# Tuning a nanobody against a DUF433 protein

Our target is a DUF433 domain-containing protein from cyanobacteria. The site spans helices and loops, mixing acidic side chains with aromatic and aliphatic patches.

Here is the target: MVTTVNIGSLIVATSDVCAGRPRINNKRFSVEQIVTLTKEGLSPQQIVSEYSFLTLAEVHAALAYYYANPEQIEQYLEEEMAEYQQLLAQYKSR

And here is our starting nanobody: QVQLVESGGGMVQPGGSLRLSCAASGFPVRRFQMSWVRRAPGKGPEWVSTIRQVTGSTYYADSVKGRFTISRDNAKNTLYLQMNSLKPEDTALYYCARGREYSFPFSDIAYWGQGTQVTVSS

Structure prediction before any mutation:
């Protein structure tokens, strides 16, 4: 019987999901997505209201991960445009 | 089924304005990252502008900042691109693009429209 949530396990990174970036465990929702929503003005409660499959614990764990690893997450945010241009090249032939 | 239909292109003189529309069906535009991408003759696709799902935050390529405005009308399920102070180098086929659900800020494009031609010449 599950009696205690391991907060350390709420955030994971695996190579096959979200391009290996930190994400909510068992969900295709990354730490950088939570950070982006927060920077764009949403509170944790508002994020859960928009994405009801997330819990407040998961949103706060993602923010804690960001505050512990800000350079890593900020670098991912900065790299996003280059990744988008690579995807455009992949899809132009369709 | 997902469909994106662009319109509003045409021929315009330098300095002119056009408003492009993208009628979306099969999904609510509010819930997905929506972008305008353009393809000039002899060039690969170039990102123009994005409006973020949910928040509606807007982002622009440096080449169009201050001249172009992306917007959406969630009730009409339509994306817009207002283009002002048009230049010959803006001549291109303009596409409306939709990201995958839960993919942002710019990491994915799942669907494209057919494009609408914009030609800026005297």
């Amino acid at each position: 019987m599950v009696t205690t949530v391991n907060i350390g396990s709420l955030i994971v990174a695996t190579s096959d999901v979200c391009a290996g970036r930190p994400r909510i465990n068992n969900k295709r929702f990354s730490v950088e997505q939570i950070v982006t929503l927060t920077k764009e003005g949403l509170s944790p409660q508002q994020i859960v209201s928009e994405y009801s499959f997330l819990t407040l614990a998961e949103v706060h764990a993602a923010l804690a991960y960001y505050y512990a690893n800000p350079e890593q997450i900020e670098q991912y945010l900065e790299e996003e445009m280059a990744e988008y241009q690579q995807l455009l090249a992949q899809y132009k032939s369709r | 089924q997902v469909q994106l239909v662009e319109s509003g292109g045409g021929m315009v003189q330098p300095g002119g304005s056009l408003r492009l529309s993208c009628a979306a069906s099969g999904f609510p535009v509010r819930r997905f990252q929506m972008s305008w991408v353009r393809r000039a003759p002899g060039k690969g696709p170039e990102w123009v502008s994005t409006i973020r799902q949910v928040t509606g935050s807007t982002y622009y390529a440096d080449s169009v900042k201050g001249r172009f405005t992306i917007s959406r009308d969630n009730a009409k399920n339509t994306l817009y691109l207002q283009m002002n102070s048009l230049k010959p180098e803006d001549t291109a086929l303009y596409y409306c693009a939709r990201g995958r659900e839960y993919s942002f800020p710019f990491s994915d494009i799942a669907y494209w429209g057919q494009g609408t031609q914009v030609t800026v010449s005297s």

All the structures and binding effects you meet here come from prediction, not from laboratory measurement. Each step mutates the nanobody and is compared with the baseline, our best design so far.

## Step 1: Glycine in place of Tyr102

We begin in CDR3, where Tyr102 rests against the target's Phe29, Tyr51 and Phe53, and its backbone hydrogen-bonds to target Gln33. With glycine, computed binding goes down. No reliable pose emerges, but removing the side chain plausibly leaves that aromatic patch uncovered.

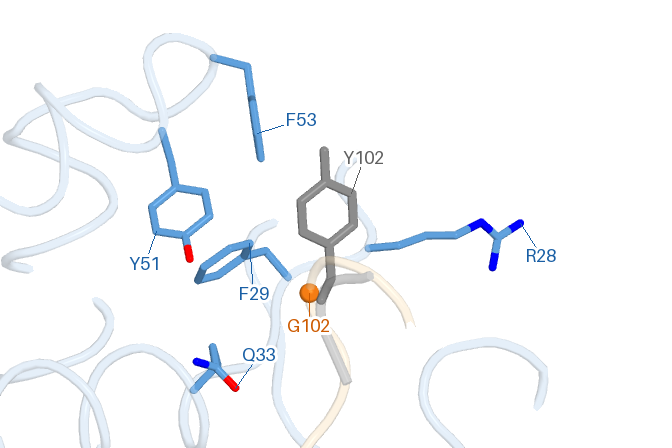
Glycine in place of Tyr102, old residue gray and new orange, with target Phe29, Gln33, Tyr51 and Phe53 in blue. These views use one predicted model apiece and draw its polar contacts as dashes; only those that persist from model to model count as bonds in the text.

## Step 2: Arginine in place of Ser35, phenylalanine in place of Tyr102

Now Tyr102, on that patch, loses only its hydroxyl, while arginine replaces a CDR1 serine that hydrogen-bonds to target Tyr84. The pair ranks far worse, with no dependable pose. Crowding by arginine is conceivable, but we cannot separate the mutations.

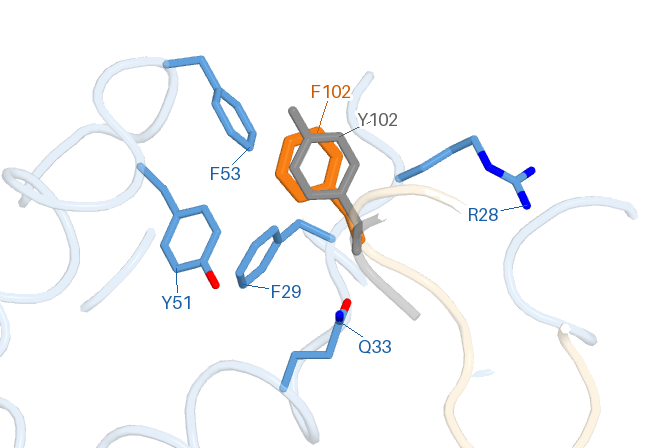
Phenylalanine in place of Tyr102, near target Phe29, Tyr51 and Phe53.

## Step 3: Asparagine in place of Thr55

Over in CDR2, Thr55 hydrogen-bonds to target Glu40 and nestles against both it and Leu42. Asparagine is predicted to weaken binding greatly. The pose is uncertain, though threonine may suit this spot by offering both a hydroxyl for the acid and a methyl for the leucine.

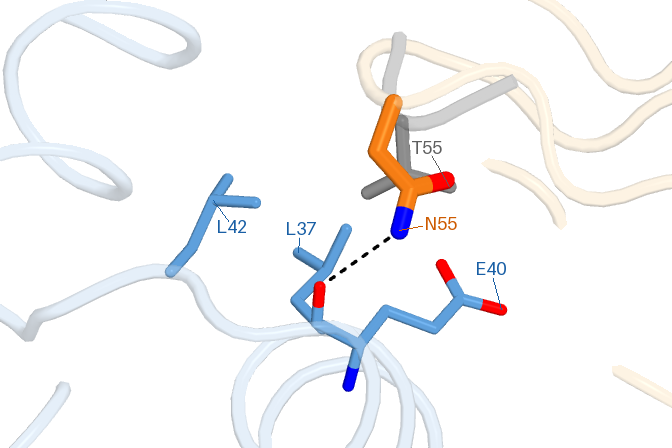
Asparagine in place of Thr55, near target Leu37, Glu40 and Leu42.

## Step 4: Alanine in place of Ser57

Nearby, Ser57 also leans on target Glu40. With alanine, predicted binding is improved, and this becomes our baseline. Alanine keeps the contact, so the hydroxyl seems dispensable. Meanwhile, the nanobody's Phe104 takes over target Phe29 from Tyr102 and gains a backbone hydrogen bond to target Gln33.

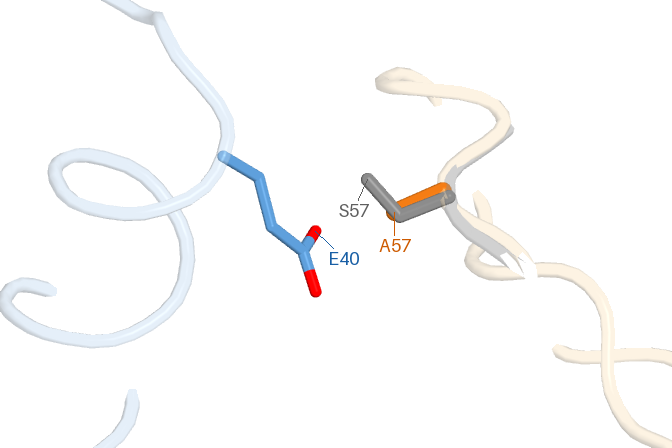
Alanine in place of Ser57, beside target Glu40.

## Step 5: Methionine in place of Tyr102

Tyr102 now covers target Tyr51 and Phe53, its backbone still bonded to Gln33. With methionine, predicted binding is essentially unchanged, so tyrosine stays. Methionine keeps that bond and touches target Phe29 and Tyr51, suggesting that a flexible hydrophobic chain can stand in for the ring.

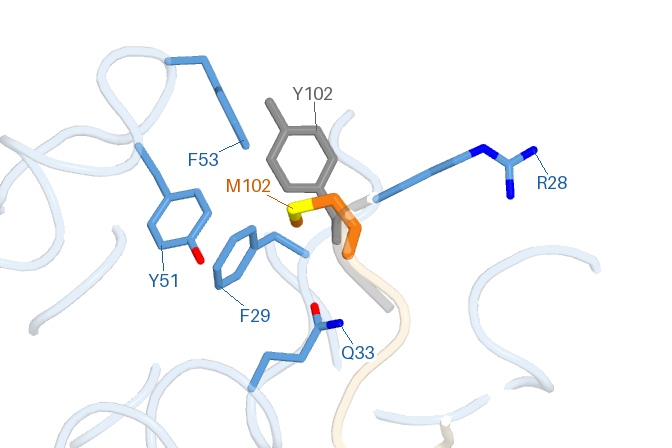
Methionine in place of Tyr102, near target Phe29, Gln33, Tyr51 and Phe53.

## Step 6: Glycine in place of Tyr102, leucine in place of Ile109

Here we take Tyr102 off the aromatic patch and also change CDR3's Ile109, which lies against target Tyr84, Leu88 and Tyr91. This design ranks worse. Glycine makes no lasting contact, and leucine loses Tyr84 while keeping the other two. Either loss of packing could contribute.

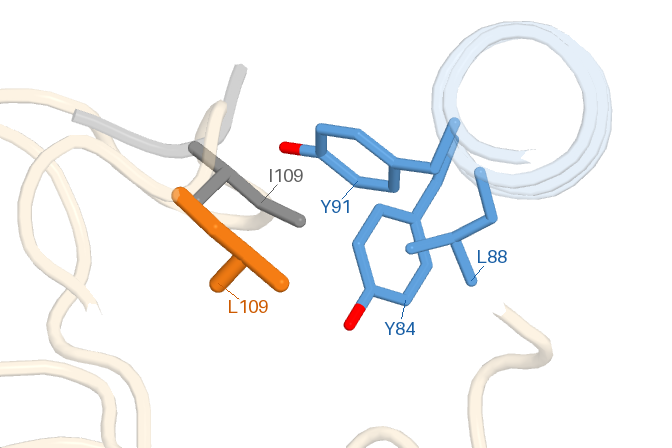
Leucine in place of Ile109, near target Tyr84, Leu88 and Tyr91.

## Step 7: Phenylalanine in place of Val54

Val54, in CDR2, sits against target Glu50. The phenylalanine variant is expected to be a weaker binder. The ring adds contact with target Tyr51, but the nanobody's Arg31 loses its salt bridge to Glu50, and its Asp108 leaves target Leu87. The extra bulk may disturb the neighboring charge pair.

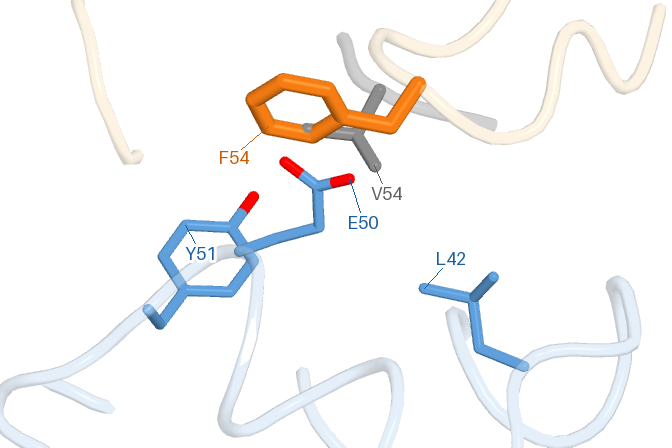
Phenylalanine in place of Val54, near target Leu42, Glu50 and Tyr51.

## Step 8: Valine in place of Tyr59

CDR2's Tyr59 hydrogen-bonds to target Glu40. With valine, predicted binding is reduced. Valine touches target Met81 instead, and the nanobody's Arg100 comes close to target Arg28. Both the missing bond and those like charges could be costly.

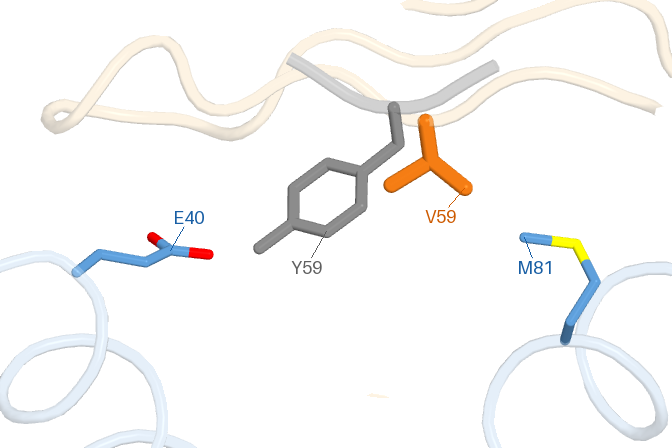
Valine in place of Tyr59, near target Glu40 and Met81.

## Step 9: Isoleucine in place of Arg31

In CDR1, Arg31 forms a salt bridge with target Glu50 and hydrogen-bonds to its backbone. Computed binding goes down sharply with isoleucine. It finds no stable partner, presumably because a short, uncharged hydrocarbon can supply neither interaction.

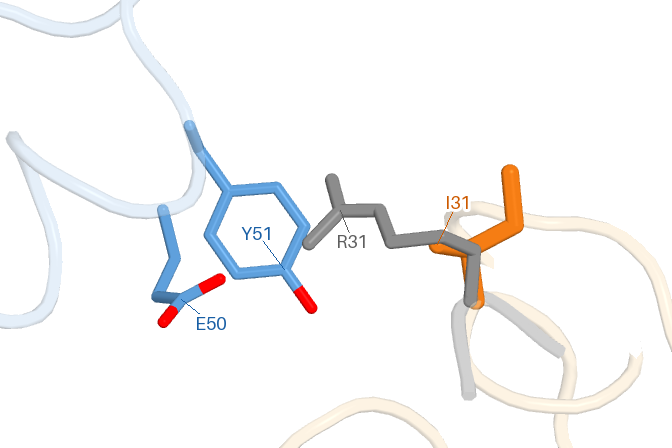
Isoleucine in place of Arg31, near target Glu50 and Tyr51.

## Step 10: Methionine in place of Gln53, tyrosine in place of Pro105

CDR2's Gln53 only grazes target Tyr51, while CDR3's Pro105 rests on target Glu80. Together, the mutations rank worse. Methionine remains peripheral, and tyrosine keeps Glu80 while hydrogen-bonding to target Glu32. However, the nanobody's Phe104 loses target Phe29, Leu37 and its backbone bond to Gln33, perhaps outweighing that gain.

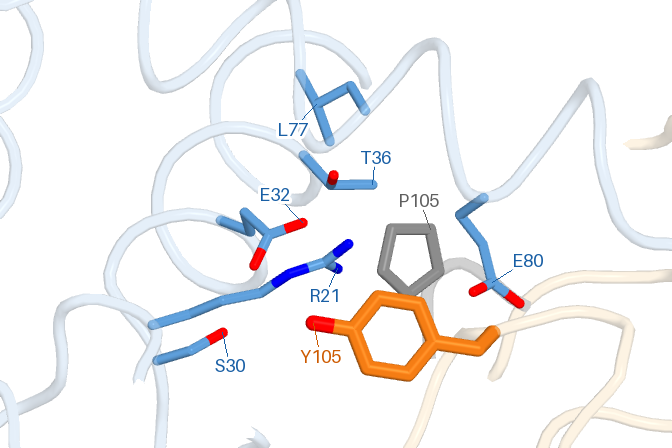
Tyrosine in place of Pro105, near target Glu32 and Glu80.

## Step 11: Leucine in place of Ser35, lysine in place of Arg52

Ser35 hydrogen-bonds to target Tyr84, and CDR2's Arg52 touches target Thr36 and pairs with Glu40. These mutations are predicted to weaken binding. Lysine forms salt bridges with target Glu40 and Glu80 but lacks arginine's packing, and leucine meets Tyr84 without a hydrogen bond. Added charge pairing apparently fails to compensate.

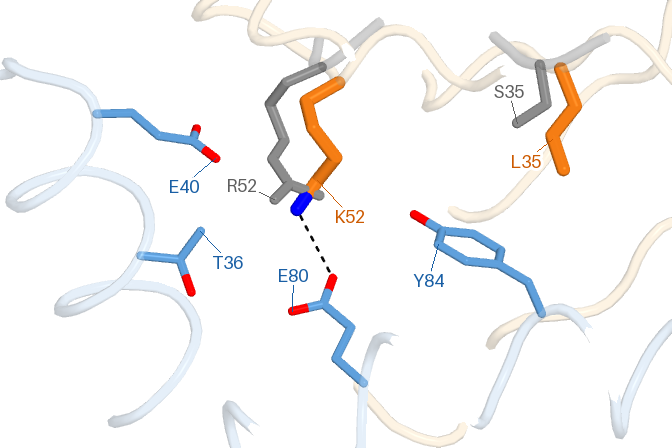
Lysine in place of Arg52 and leucine in place of Ser35, near target Thr36, Glu40, Glu80 and Tyr84.

## Step 12: Tyrosine in place of Val54, glutamine in place of Phe104

Val54 adjoins target Glu50, while CDR3's Phe104 spreads over target Phe29, Gln33, Thr36 and Leu37. Predicted binding is greatly reduced, and we have no trustworthy pose. Crowding at 54, lost hydrophobic surface at 104, or both could be responsible.

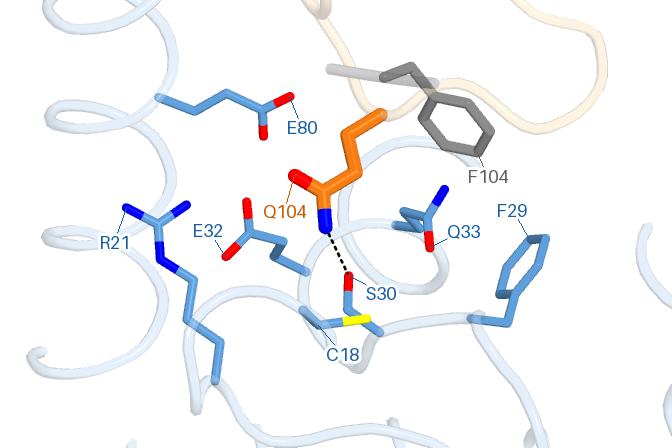
Glutamine in place of Phe104, near target Phe29, Glu32 and Gln33.

## Step 13: Phenylalanine in place of both Val54 and Ile109

Rings now replace the valine beside target Glu50 and the isoleucine against target Tyr84, Leu88 and Tyr91. The result ranks far worse and cannot be placed reliably. The drop exceeds that for the mutation at 54 alone, hinting that a ring also fits poorly at 109, at least in this combination.

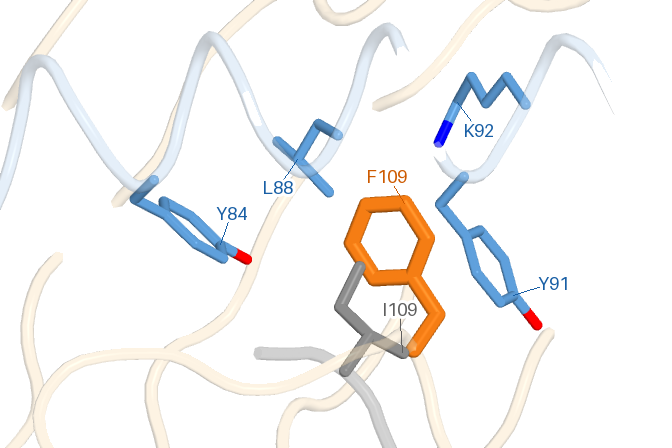
Phenylalanine in place of Ile109, near target Tyr84, Leu88 and Tyr91.

## Step 14: Proline in place of Tyr102

Recall that Tyr102 meets target Tyr51 and Phe53 with its ring, and Gln33 with its backbone. The proline variant is expected to be a much weaker binder. Proline holds no persistent contact, and the nanobody's Phe104 loses target Gln33 and Leu37. Rigid and lacking an amide hydrogen, proline probably distorts the loop.

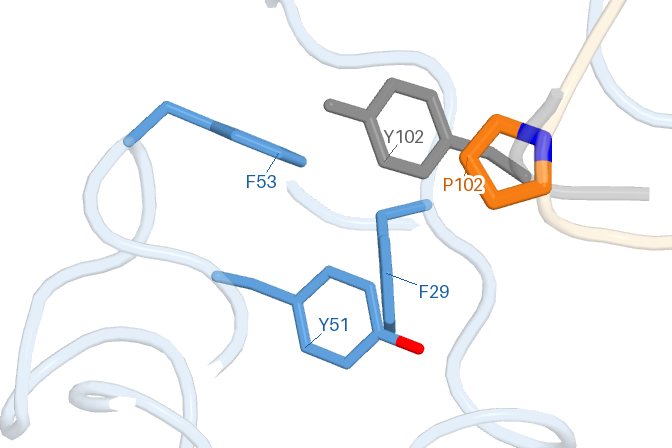
Proline in place of Tyr102, near target Phe29, Tyr51 and Phe53.

## Step 15: Asparagine in place of Tyr59

This time a polar residue replaces the tyrosine bonded to target Glu40. Computed binding goes down. Asparagine has no consistent partner, the pose shifts, and the nanobody's Thr55 leaves target Leu42. Like valine, asparagine is probably too short to reach the acid.

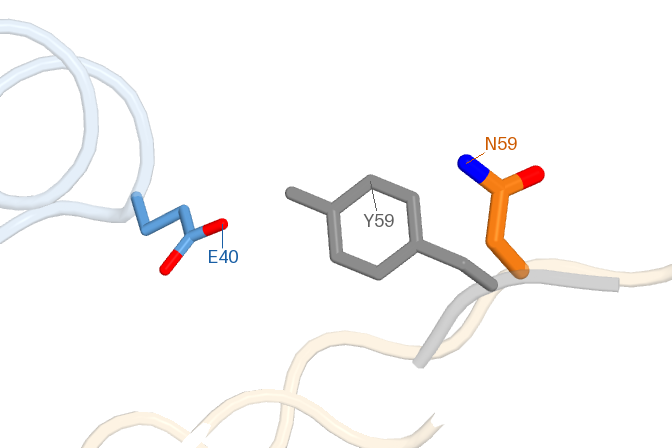
Asparagine in place of Tyr59, with target Glu40.

## Step 16: Histidine in place of Pro105

We return to the proline resting on target Glu80. Histidine is predicted to strengthen binding, and it joins Ala57 in the baseline. It keeps that contact and adds a hydrogen bond to Glu80, while the nanobody's Ser107 gains target Leu87. These gains seem to outweigh losses elsewhere, including Phe104's backbone bond to target Gln33.

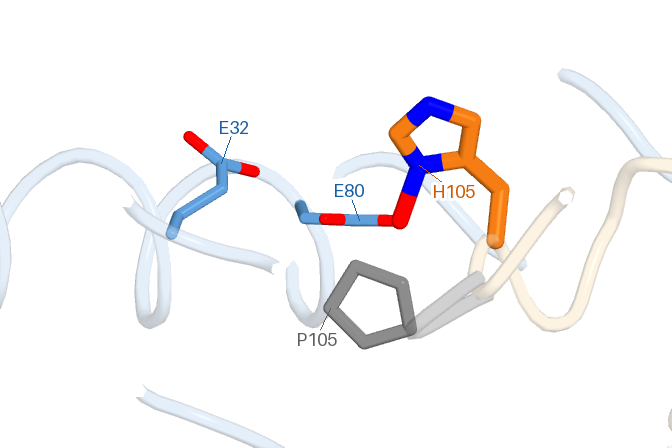
Histidine in place of Pro105, near target Glu32 and Glu80, with the old nanobody laid onto the new pose.

## Step 17: Phenylalanine in place of Gln53, leucine in place of Phe104

Gln53 brushes target Tyr51, and Phe104 now lies across target Gln33, Thr36 and Leu37. This pair ranks far worse. The new ring hardly engages Tyr51, and leucine loses Thr36. Hydrogen bonds also disappear between Arg31 and target Glu50's backbone, and between Tyr102's backbone and target Gln33. Leucine may underfill its site, though neither mutation is tested alone.

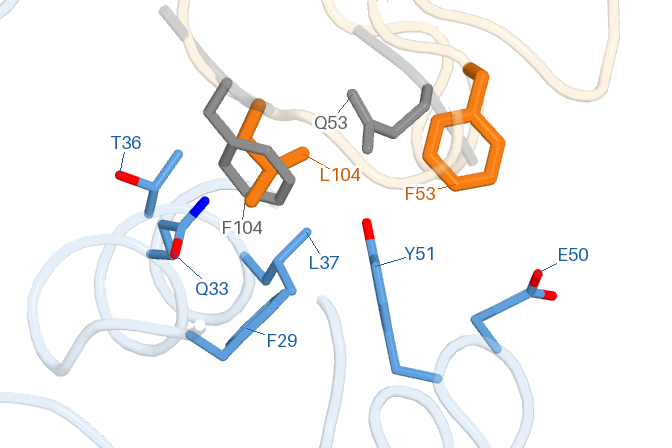
Leucine in place of Phe104 and phenylalanine in place of Gln53, near target Gln33, Thr36, Leu37 and Tyr51.

## Step 18: Leucine in place of Tyr102, glycine in place of Ser107

Tyr102 covers target Tyr51 and Phe53. Further along CDR3, Ser107 touches target Tyr84 and Leu87, with a backbone bond to Tyr91. Computed binding goes up, and both mutations enter the baseline. Leucine preserves tyrosine's contacts, while glycine only skims the helix. In the nanobody's framework, Val37 gains target Leu88, and Arg39 reaches target Lys92 and Arg94. Glycine may let the framework settle closer, but the credit belongs to the pair.

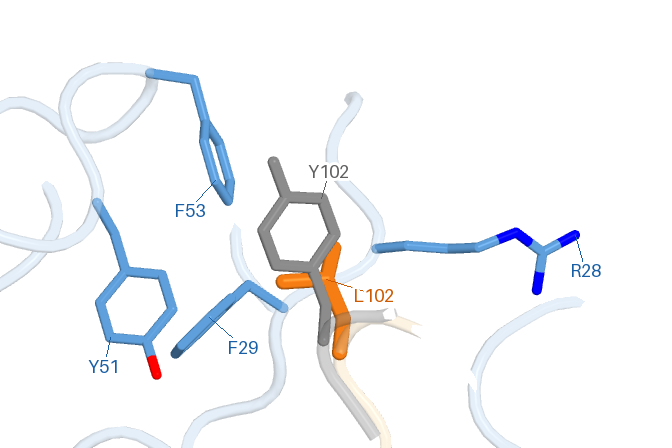
Leucine in place of Tyr102, near target Phe29, Tyr51 and Phe53.

## Step 19: Asparagine in place of Tyr59

In this baseline, Tyr59 both presses against target Glu40 and hydrogen-bonds to it. With asparagine, predicted binding is reduced. It again makes no lasting contact, and hydrogen bonds vanish from the nanobody's Gln53 to target Tyr51 and from its Gly113 to target Arg94. Insufficient reach remains the likely explanation.

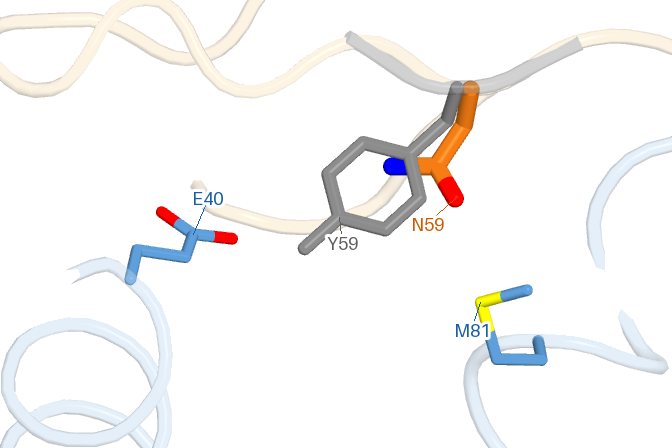
Asparagine in place of Tyr59, with target Glu40 and Met81.

## What this target wants from a binder

The best design comes from step 18 and carries Ala57, Leu102, His105 and Gly107. It ranks far better than the start, with a confidently predicted interface.

Here is its sequence: QVQLVESGGGMVQPGGSLRLSCAASGFPVRRFQMSWVRRAPGKGPEWVSTIRQVTGATYYADSVKGRFTISRDNAKNTLYLQMNSLKPEDTALYYCARGRELSFHFGDIAYWGQGTQVTVSS

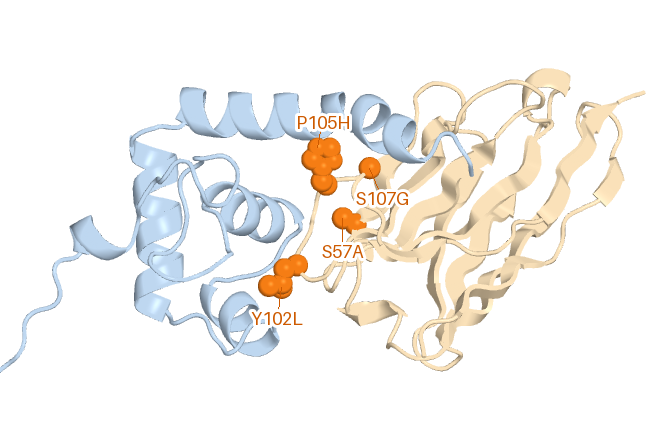
The final complex, with the target pale blue, the nanobody pale orange and the mutated side chains as orange spheres.

So what do we take away? Around the target's acids, the predictions favor well-placed charges and hydrogen-bond donors. Target Glu50 pairs with the nanobody's Arg30 and Arg31, with compact Val54 alongside. Target Glu40 is surrounded by Arg52, Thr55, little Ala57 and long-reaching Tyr59. Target Glu80 suits His105, although only their packing persists in the final model.

On the less polar surfaces, the predictions favor a substantial hydrophobic side chain at nanobody position 102, aromatic or not, with its backbone bonded to target Gln33. The best design also keeps Phe104 over target Thr36 and Leu37, and Ile109 and Trp112 against target Tyr91, though no single mutation tests these.

Finally, the predictions favor avoiding glycine or proline at 102, rings at 54, asparagine at 55, short side chains at 59 and a hydrophobic replacement for Arg31. And because a new contact can come at a neighbor's expense, judge each mutation across the whole interface.